# A nanobody against a Luteimonas DUF600 family protein

The surface this nanobody covers on its target, a DUF600 family protein from Luteimonas, is built from helices, a strand and adjoining loops. Aromatic and aliphatic side chains form a hydrophobic patch, bordered by mostly acidic residues and by backbone groups available for hydrogen bonding. All structures and binding changes described here are computed predictions, not laboratory measurements.

Target sequence: MIPGQDTDLYQRIGEILASVMPARAQRISALATVGDDWSEVSFEFAGDDGKPAHFGFDQHPAQAAGDIGEALIELRKRMSADGSEPWSHCRFDMDRGGKFDLDFDYAPLDV

Starting nanobody sequence: DVQLQASGGGSVQAGGSLRLSCVASQNIPFGVPMGWYRQVPGSQRERVALIVLDVPFYAGSVEGRFTISRDNAKNSIYLQMNNLKPEDSAVYYCRAQPGRDYWGQGTQVTVSS

Co-folded model of the target and the binder:
Amino acid sequence: MIPGQDTDLYQRIGEILASVMPARAQRISALATVGDDWSEVSFEFAGDDGKPAHFGFDQHPAQAAGDIGEALIELRKRMSADGSEPWSHCRFDMDRGGKFDLDFDYAPLDV
Amino acid sequence: DVQLQASGGGSVQAGGSLRLSCVASQNIPFGVPMGWYRQVPGSQRERVALIVLDVPFYAGSVEGRFTISRDNAKNSIYLQMNNLKPEDSAVYYCRAQPGRDYWGQGTQVTVSS
């Protein structure tokens, strides 16, 4: 494992989230369920009033979900490469300033 | 099972520094996320720092002041806390996140103005 490679994945996810963060949103979250070679990614965000908002017509959320999913499949692989239990769910939060946070859940996958 | 022992808390004046240590009872694999959380009575625990594959993540309120580090040879993680503020006063807990959550006993940090 090379630290620079792991940093590249986190930076890539942050850049993708920035590309789909609506102009009025103060925070965006990617919520993911990830297996060995598949992922399901959805987005949540909050505006000034906390109400759900929608992506703009010039944003590409389906492509962003796919690209984040690929990065998360690789991250999960790296985190379990030493025999550690793989996580199944991930939440990636980012604020408007680009400050982000990450959380994992190890609940079993239903497949 | 893994047991975690947190230490290094204490009382300091605002602007001071403390270093928290968390020692695991056995080797923690590199892929296991480890972190520091804190709790003020009556509130939920909040994450202060997380380290994933040697990449650190920090809460906004502590960024630039706190540094998480990991020493695999000593089965330990650390939290260097600089420029402490009264709002940093809390019980600090360490956590290892394999398939089961493991939490250390808390260590009290008290920052006086």

Residues are numbered sequentially along each chain, not by an antibody scheme. Each variant is made from the template, meaning the best design so far, and is compared with it.

All three of the binder's recognition loops, the CDRs, reach the target at the start. In CDR1, Phe30 and Gly31 make backbone hydrogen bonds to target Asp82, while Pro33 rests on target Met79 and Phe104. CDR2 lays Leu50, Val52, Leu53, Val55 and Phe57 across the hydrophobic patch, and Gln97 of CDR3 meets the end of the strand. From the framework, Arg47 and Glu63 form salt bridges with target Asp101 and Lys99, respectively.

## CDR1 and the surface around target Met79 and Asp82

For Pro33→His, Leu53→Ile and Gly99→Arg together, the model predicts severely impaired binding. In the template, Pro33 and Leu53 both lie against target Met79, while Gly99 only grazes target Tyr106. The variant cannot be placed reliably on the target, so its contacts are unknown. A polar histidine may suit the hydrophobic site less well than a compact proline, but the three effects cannot be separated.

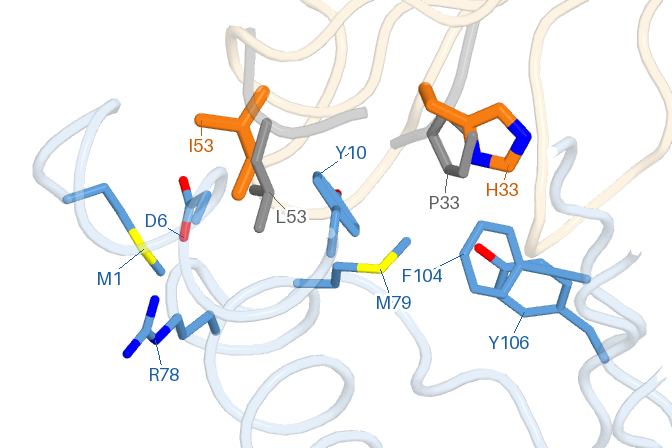
Pro33→His and Leu53→Ile are overlaid on the template pose near target Asp6, Met79 and Phe104, with old side chains gray, new ones orange and target residues blue. Throughout, dashed lines are the polar contacts of just the one model drawn; only those that persist from model to model count as bonds in the text.

With Gly31→Met, Leu53→Trp and Arg100→Phe, the binder's predicted grip is far looser than before. Binder Arg100 has no steady contact to lose, whereas Gly31 bonds to target Asp82 and Leu53 fits against target Asp6, Arg78 and Met79. Added bulk at those two positions is a plausible problem, although no dependable complex emerges to show it.

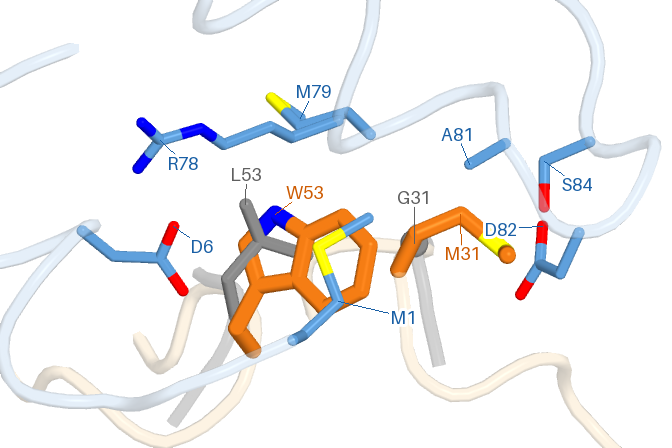
Leu53→Trp and Gly31→Met are overlaid on the template pose beside target Asp6, Arg78, Met79 and Asp82.

The Gly31→Val variant is expected to bind much more weakly than the template. This replacement alone leaves the model without a convincing arrangement. Valine keeps the backbone groups that could bond to target Asp82, so the likely difficulty is geometric: glycine fits tight spaces and adopts backbone angles that other residues find costly.

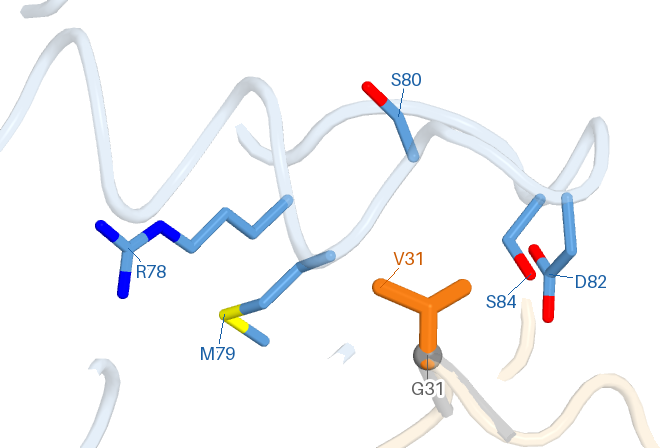
Gly31→Val is overlaid on the template pose near target Met79, Asp82 and Ser84.

Engineered into the template, Gly31→Ser, Pro98→Tyr and Asp101→Ser greatly loosen predicted binding. Beforehand, binder Pro98 merely brushes target Glu85 and Tyr106, and the binder's own Asp101 has no steady partner. The new contacts are unresolved. Even serine may be too much at position 31, though the CDR3 replacements could also contribute.

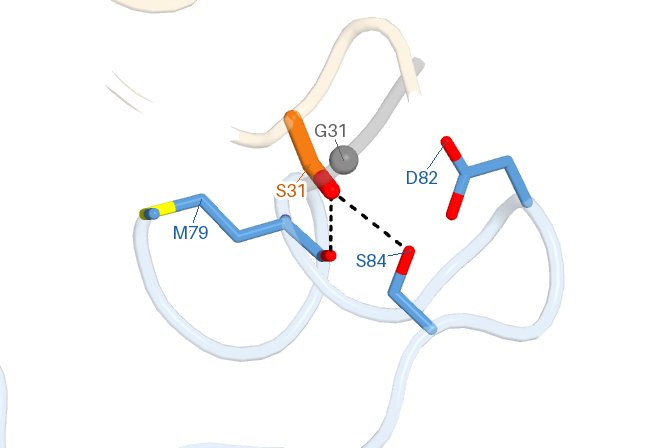
Gly31→Ser is shown with target Met79, Asp82 and Ser84.

If Phe30→Tyr, Pro33→Phe and Gly99→His are introduced, binding is predicted to weaken sharply. There is no trustworthy bound structure to inspect. Tyrosine could retain the backbone bond from position 30 to target Asp82, but phenylalanine needs much more room than Pro33 occupies against target Met79 and Phe104. Both ring replacements at position 33 also come with the loss of binder Gly99, so either position could be responsible.

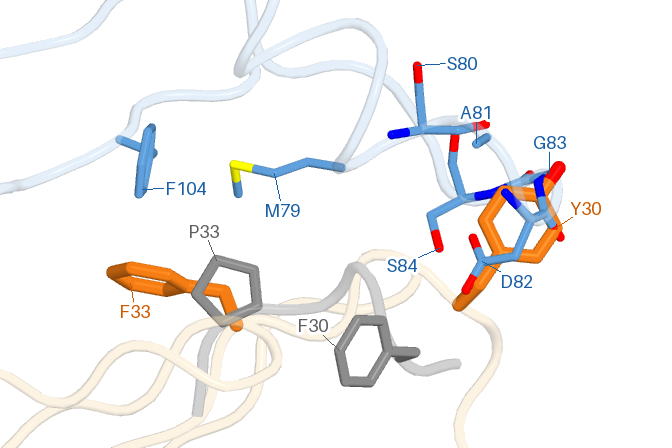
Pro33→Phe and Phe30→Tyr are overlaid on the template pose near target Met79, Asp82 and Phe104.

For Val32→Leu, Leu53→Tyr and Gln97→Leu, the model returns greatly impaired binding. In the template, Val32 lightly touches target Ser84, Leu53 sits against the helices, and Gln97 bonds to the backbone of target Phe104. Leucine cannot make that side-chain hydrogen bond, and the other replacements add bulk. With the variant's placement uncertain, the contacts do not identify a cause.

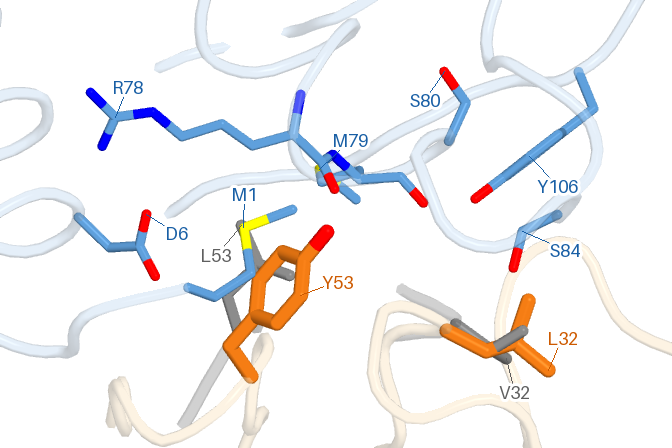
Leu53→Tyr and Val32→Leu are overlaid on the template pose beside target Asp6, Arg78, Met79 and Ser84.

The Gly31→Arg variant's modelled grip is far looser than before. A positive side chain near target Asp82 might seem attractive, yet the binder finds no well-defined position. Since valine and arginine each fare badly alone despite their different chemistry, the site probably depends on glycine's size or flexibility. The starting design remains the template.

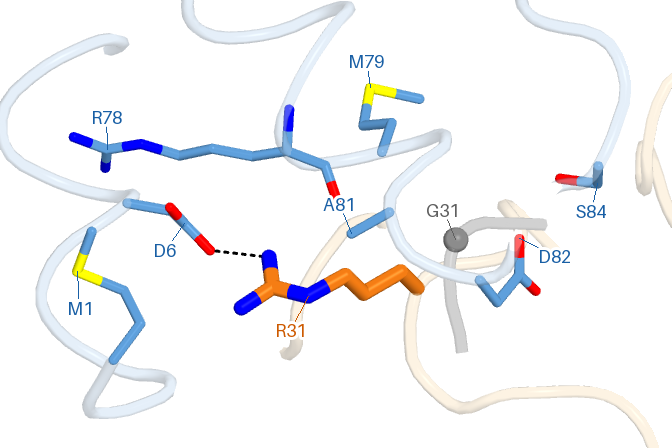
Gly31→Arg is shown with target Asp6, Arg78, Met79 and Asp82.

## The hydrophobic patch and its rim

The variant with Phe30→Tyr, Val55→Phe and Tyr58→Thr is expected to bind more strongly than the template, and all three replacements are carried forward. Val55 touches target Asp6 and Tyr10, whereas Phe55 reaches target Thr7, Tyr10 and Phe100, joining a group of aromatic rings. Binder positions 30 and 58 keep their backbone bonds to target Asp82 and Lys99. Meanwhile, binder Phe57 gains contact with target Asp101, and Leu50 eases away from target Leu102. The added aromatic packing is an appealing explanation, but no variant isolates it.

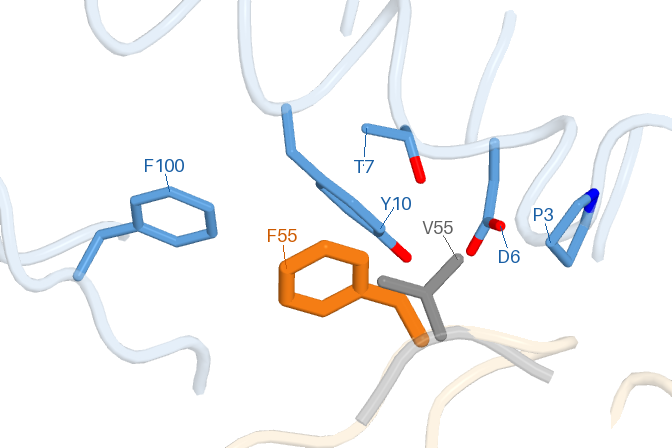
Val55→Phe is shown with target Asp6, Thr7, Tyr10 and Phe100.

Built into this new template, Pro29→Tyr, Leu50→Met and Pro98→Val loosen predicted binding by a wide margin. Tyr29 and Met50 turn glancing contacts with target Asp82 and Leu102, respectively, into closer packing. Val98, however, loses the proline's contacts with target Glu85 and Tyr106. A branched side chain may fit poorly at that point in CDR3, and closer contact elsewhere does not ensure a better design.

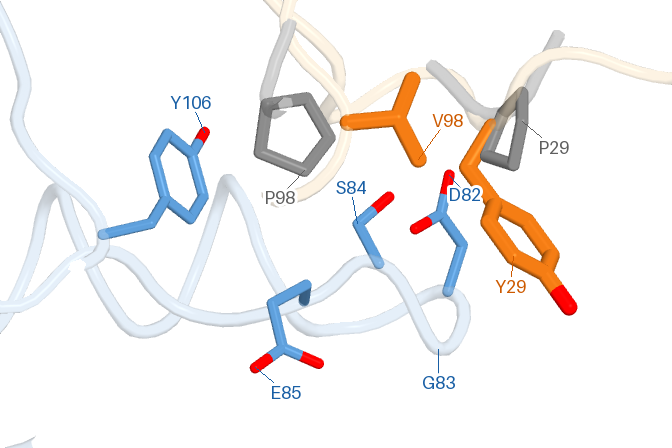
Pro29→Tyr and Pro98→Val are shown with target Asp82, Ser84, Glu85 and Tyr106.

If Leu53→Gln, Ala59→Gly and Gln97→Met are introduced, binding is predicted to weaken greatly. Gln53 trades packing against target Asp6 and Met79 for a hydrogen bond to Asp6. Gly59 loses a faint contact with target Lys99, and Met97 spreads from target Tyr106 onto Phe104 and Asp105. The whole binder also shifts, separating its Arg47 from target Asp103, Val52 from target Phe104, and Phe55 from target Phe100. These scattered losses probably outweigh the local gains.

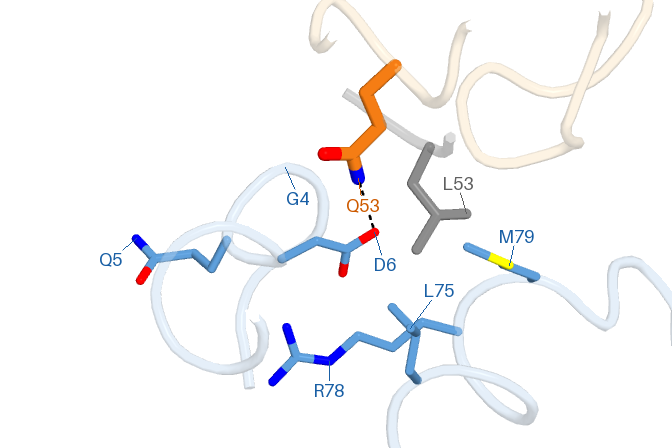
Leu53→Gln is shown with target Asp6, Arg78 and Met79.

For Pro29→Asn alone, the model predicts improved binding, and the replacement joins the template. Proline only skims target Asp82 and Ser84, while asparagine settles against Asp82. A small polar side chain may suit this polar rim, or removing proline may let CDR1 relax. No new hydrogen bond appears to account for the gain.

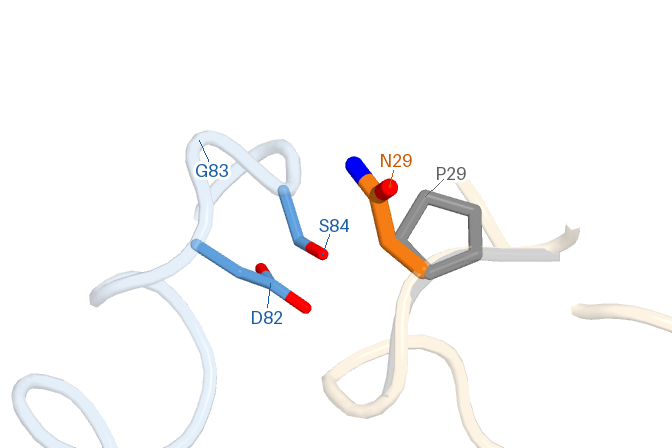
Pro29→Asn is shown with target Asp82, Gly83 and Ser84.

With Val52→Ile, Pro98→Arg and Asp101→Ser, the computed grip is much looser than before. Ile52 keeps valine's contacts with target Met79 and Phe104 and adds Leu102, while binder Tyr30 picks up target Gln5. Arg98 loses the proline's slight contact with target Glu85 and forms no salt bridge in return. Binder position 101 still has no steady partner. These modest changes do not explain so large a decline.

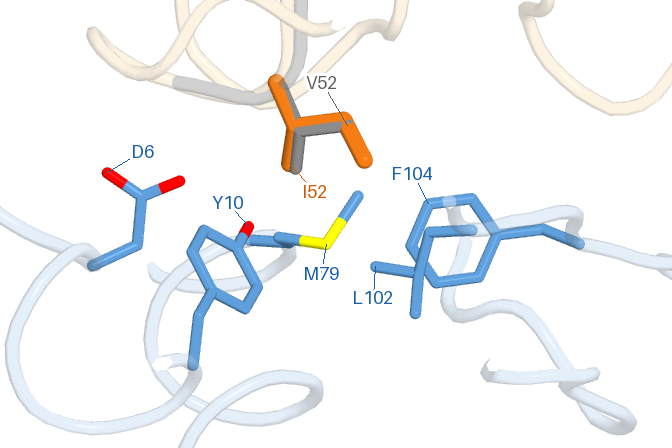
Val52→Ile is shown with target Met79, Leu102 and Phe104.

The variant with Gly31→Arg, Phe57→Trp and Thr58→Asn is expected to bind far more weakly than the template. Phe57 normally nestles among target Tyr10, Phe100, Asp101 and Leu102, and Thr58 bonds through its backbone to target Lys99. No reliable complex shows what replaces these contacts. Because Gly31→Arg is damaging alone in the starting design, this result says little about its companions.

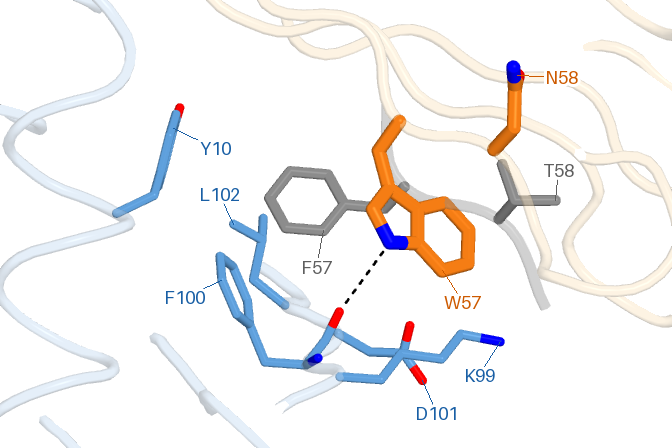
Phe57→Trp and Thr58→Asn are shown with target Tyr10, Lys99, Phe100 and Leu102.

Engineered into the template, Leu53→Pro, Asp54→Gly and Phe57→Leu sharply loosen modelled binding. Pro53 still meets target Asp6 and Met79 and adds a backbone bond to target Tyr10, while position 54 stays peripheral. Leu57 holds the strand but no longer reaches Tyr10.

The effects spread further. Binder Val52 swaps target Met79 and Phe104 for Tyr10 and Leu102, and Gly31 loses its bond to target Asp82, although Asn29 gains one to target Ser84. Adjacent proline and glycine residues may reshape CDR2, and losing the ring at position 57 may add to the cost.

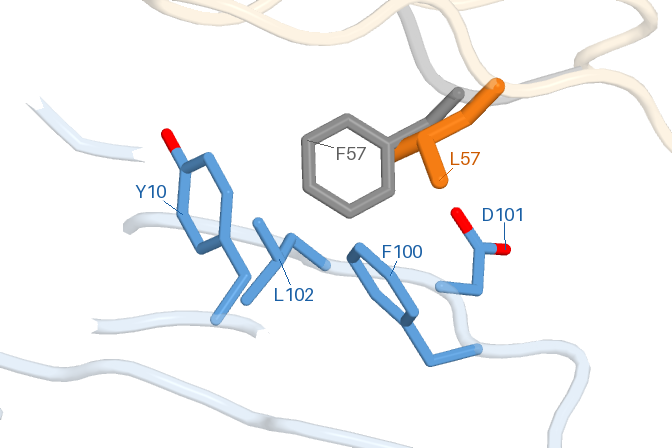
Phe57→Leu is shown with target Tyr10, Phe100, Asp101 and Leu102.

If Leu50→Tyr, Leu53→Gln and Phe55→Trp are introduced, predicted binding falls steeply. The model cannot settle on a placement. Larger rings may crowd the space near target Leu102 and Tyr10, which Leu50 and Phe55 respectively face, while glutamine again removes a hydrophobic partner for target Met79.

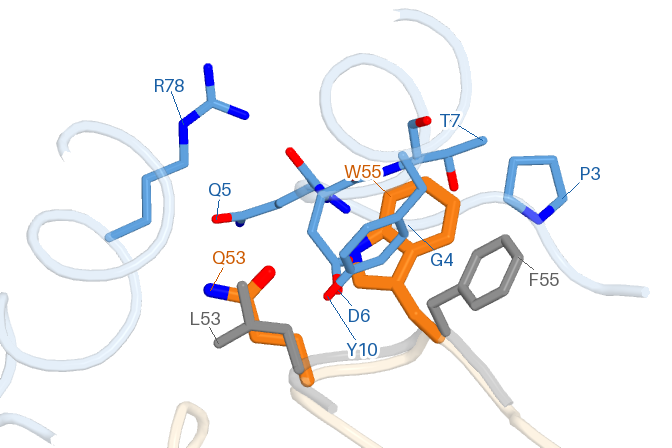
Phe55→Trp and Leu53→Gln are overlaid on the template pose near target Asp6, Thr7, Tyr10 and Arg78.

## CDR3 and the edge near target Glu85 and Tyr106

For Asn29→Val, Gly31→Ala and Gly99→Tyr, the model predicts severely impaired binding. In the template, Asn29 and Gly31 both engage target Asp82, and Gly99 lies just within reach of target Glu85 and Tyr106. The variant's contacts cannot be assigned with confidence. The result fits a need for glycine at position 31, but either other replacement could contribute.

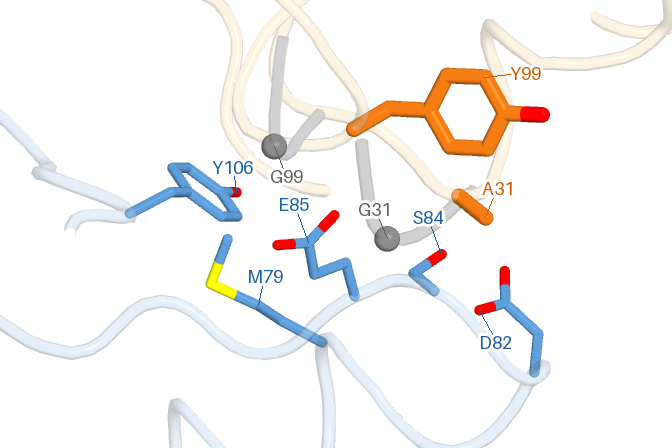
Gly31→Ala and Gly99→Tyr are overlaid on the template pose beside target Asp82, Glu85 and Tyr106.

With Ala59→Leu, Gln97→Leu and Pro98→Gly, the predicted grip is tighter than before, and all three enter the template. Gln97 hydrogen-bonds with target Phe104 and Tyr106 and leans on the latter, whereas Leu97 simply packs against Phe104. Gly98 brushes target Glu85 and Tyr106, and Leu59 gives up alanine's faint contact with target Lys99.

Hydrophobic packing and a more pliable CDR3 may together repay the lost bonds. Gln97→Leu also occurs in an earlier, much poorer variant, so it does not ensure a gain regardless of its companions.

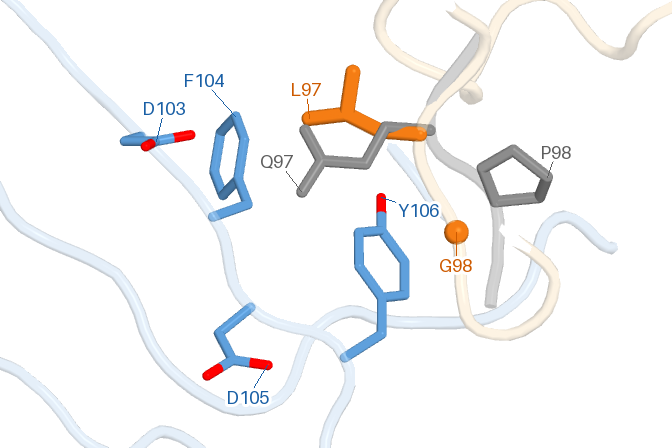
Gln97→Leu and Pro98→Gly are shown with target Asp103, Phe104, Asp105 and Tyr106.

The variant with Phe57→His, Gly98→Trp and Gly99→His is expected to bind much more weakly than the template. It yields no credible bound arrangement. Histidine puts a more polar ring where Phe57 meets the hydrophobic patch. The other replacements fill out a glycine pair in which Gly99 now makes a backbone bond to target Glu85. Either disturbance could be costly.

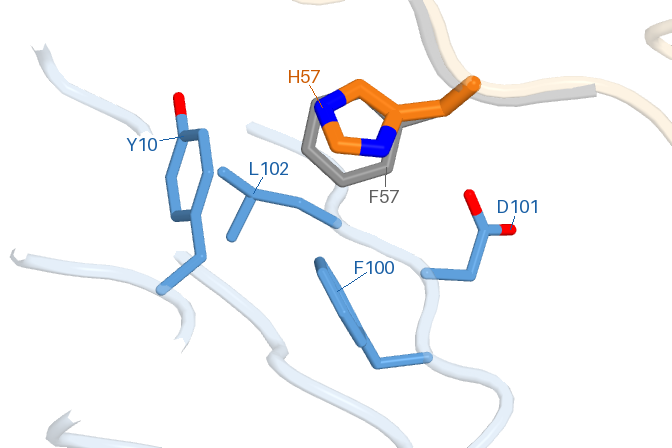
Phe57→His is overlaid on the template pose near target Tyr10, Phe100, Asp101 and Leu102.

## The whole interface

The best design carries Pro29→Asn, Phe30→Tyr, Val55→Phe, Tyr58→Thr, Ala59→Leu, Gln97→Leu and Pro98→Gly. It is predicted to bind far better than the starting nanobody, and its interface is modelled with confidence.

Final sequence: DVQLQASGGGSVQAGGSLRLSCVASQNINYGVPMGWYRQVPGSQRERVALIVLDFPFTLGSVEGRFTISRDNAKNSIYLQMNNLKPEDSAVYYCRALGGRDYWGQGTQVTVSS

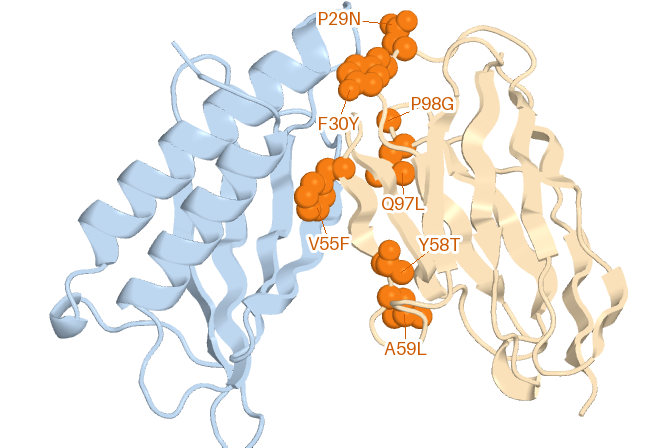
The final complex is shown with the target pale blue, the binder pale orange and the side chains that differ from the start as orange spheres.

The predictions favor a binder that covers the hydrophobic patch with well-fitted nonpolar side chains. Binder Pro33, Val52 and Leu53 surround target Met79, Leu97 rests on target Phe104, and the rings of Phe55 and Phe57 meet target Tyr10 and Phe100. Around this center, the binder's charged Arg47 pairs with target Asp101 and Asp103, and its Glu63 with target Lys99.

At the rim, they favor close backbone approach. Binder Tyr30 and Gly31 bond to target Asp82, Thr58 to target Lys99, and Gly99 to target Glu85. Glycine at position 31 and asparagine in place of proline at 29 have the clearest support, since single replacements test them.

Above all, the predictions argue against adding a side chain at position 31. More tentatively, because these replacements come in groups, they disfavor large rings at 33, departures from leucine at 53 or phenylalanine at 57, tryptophan at 55, and bulky residues at 98 and 99.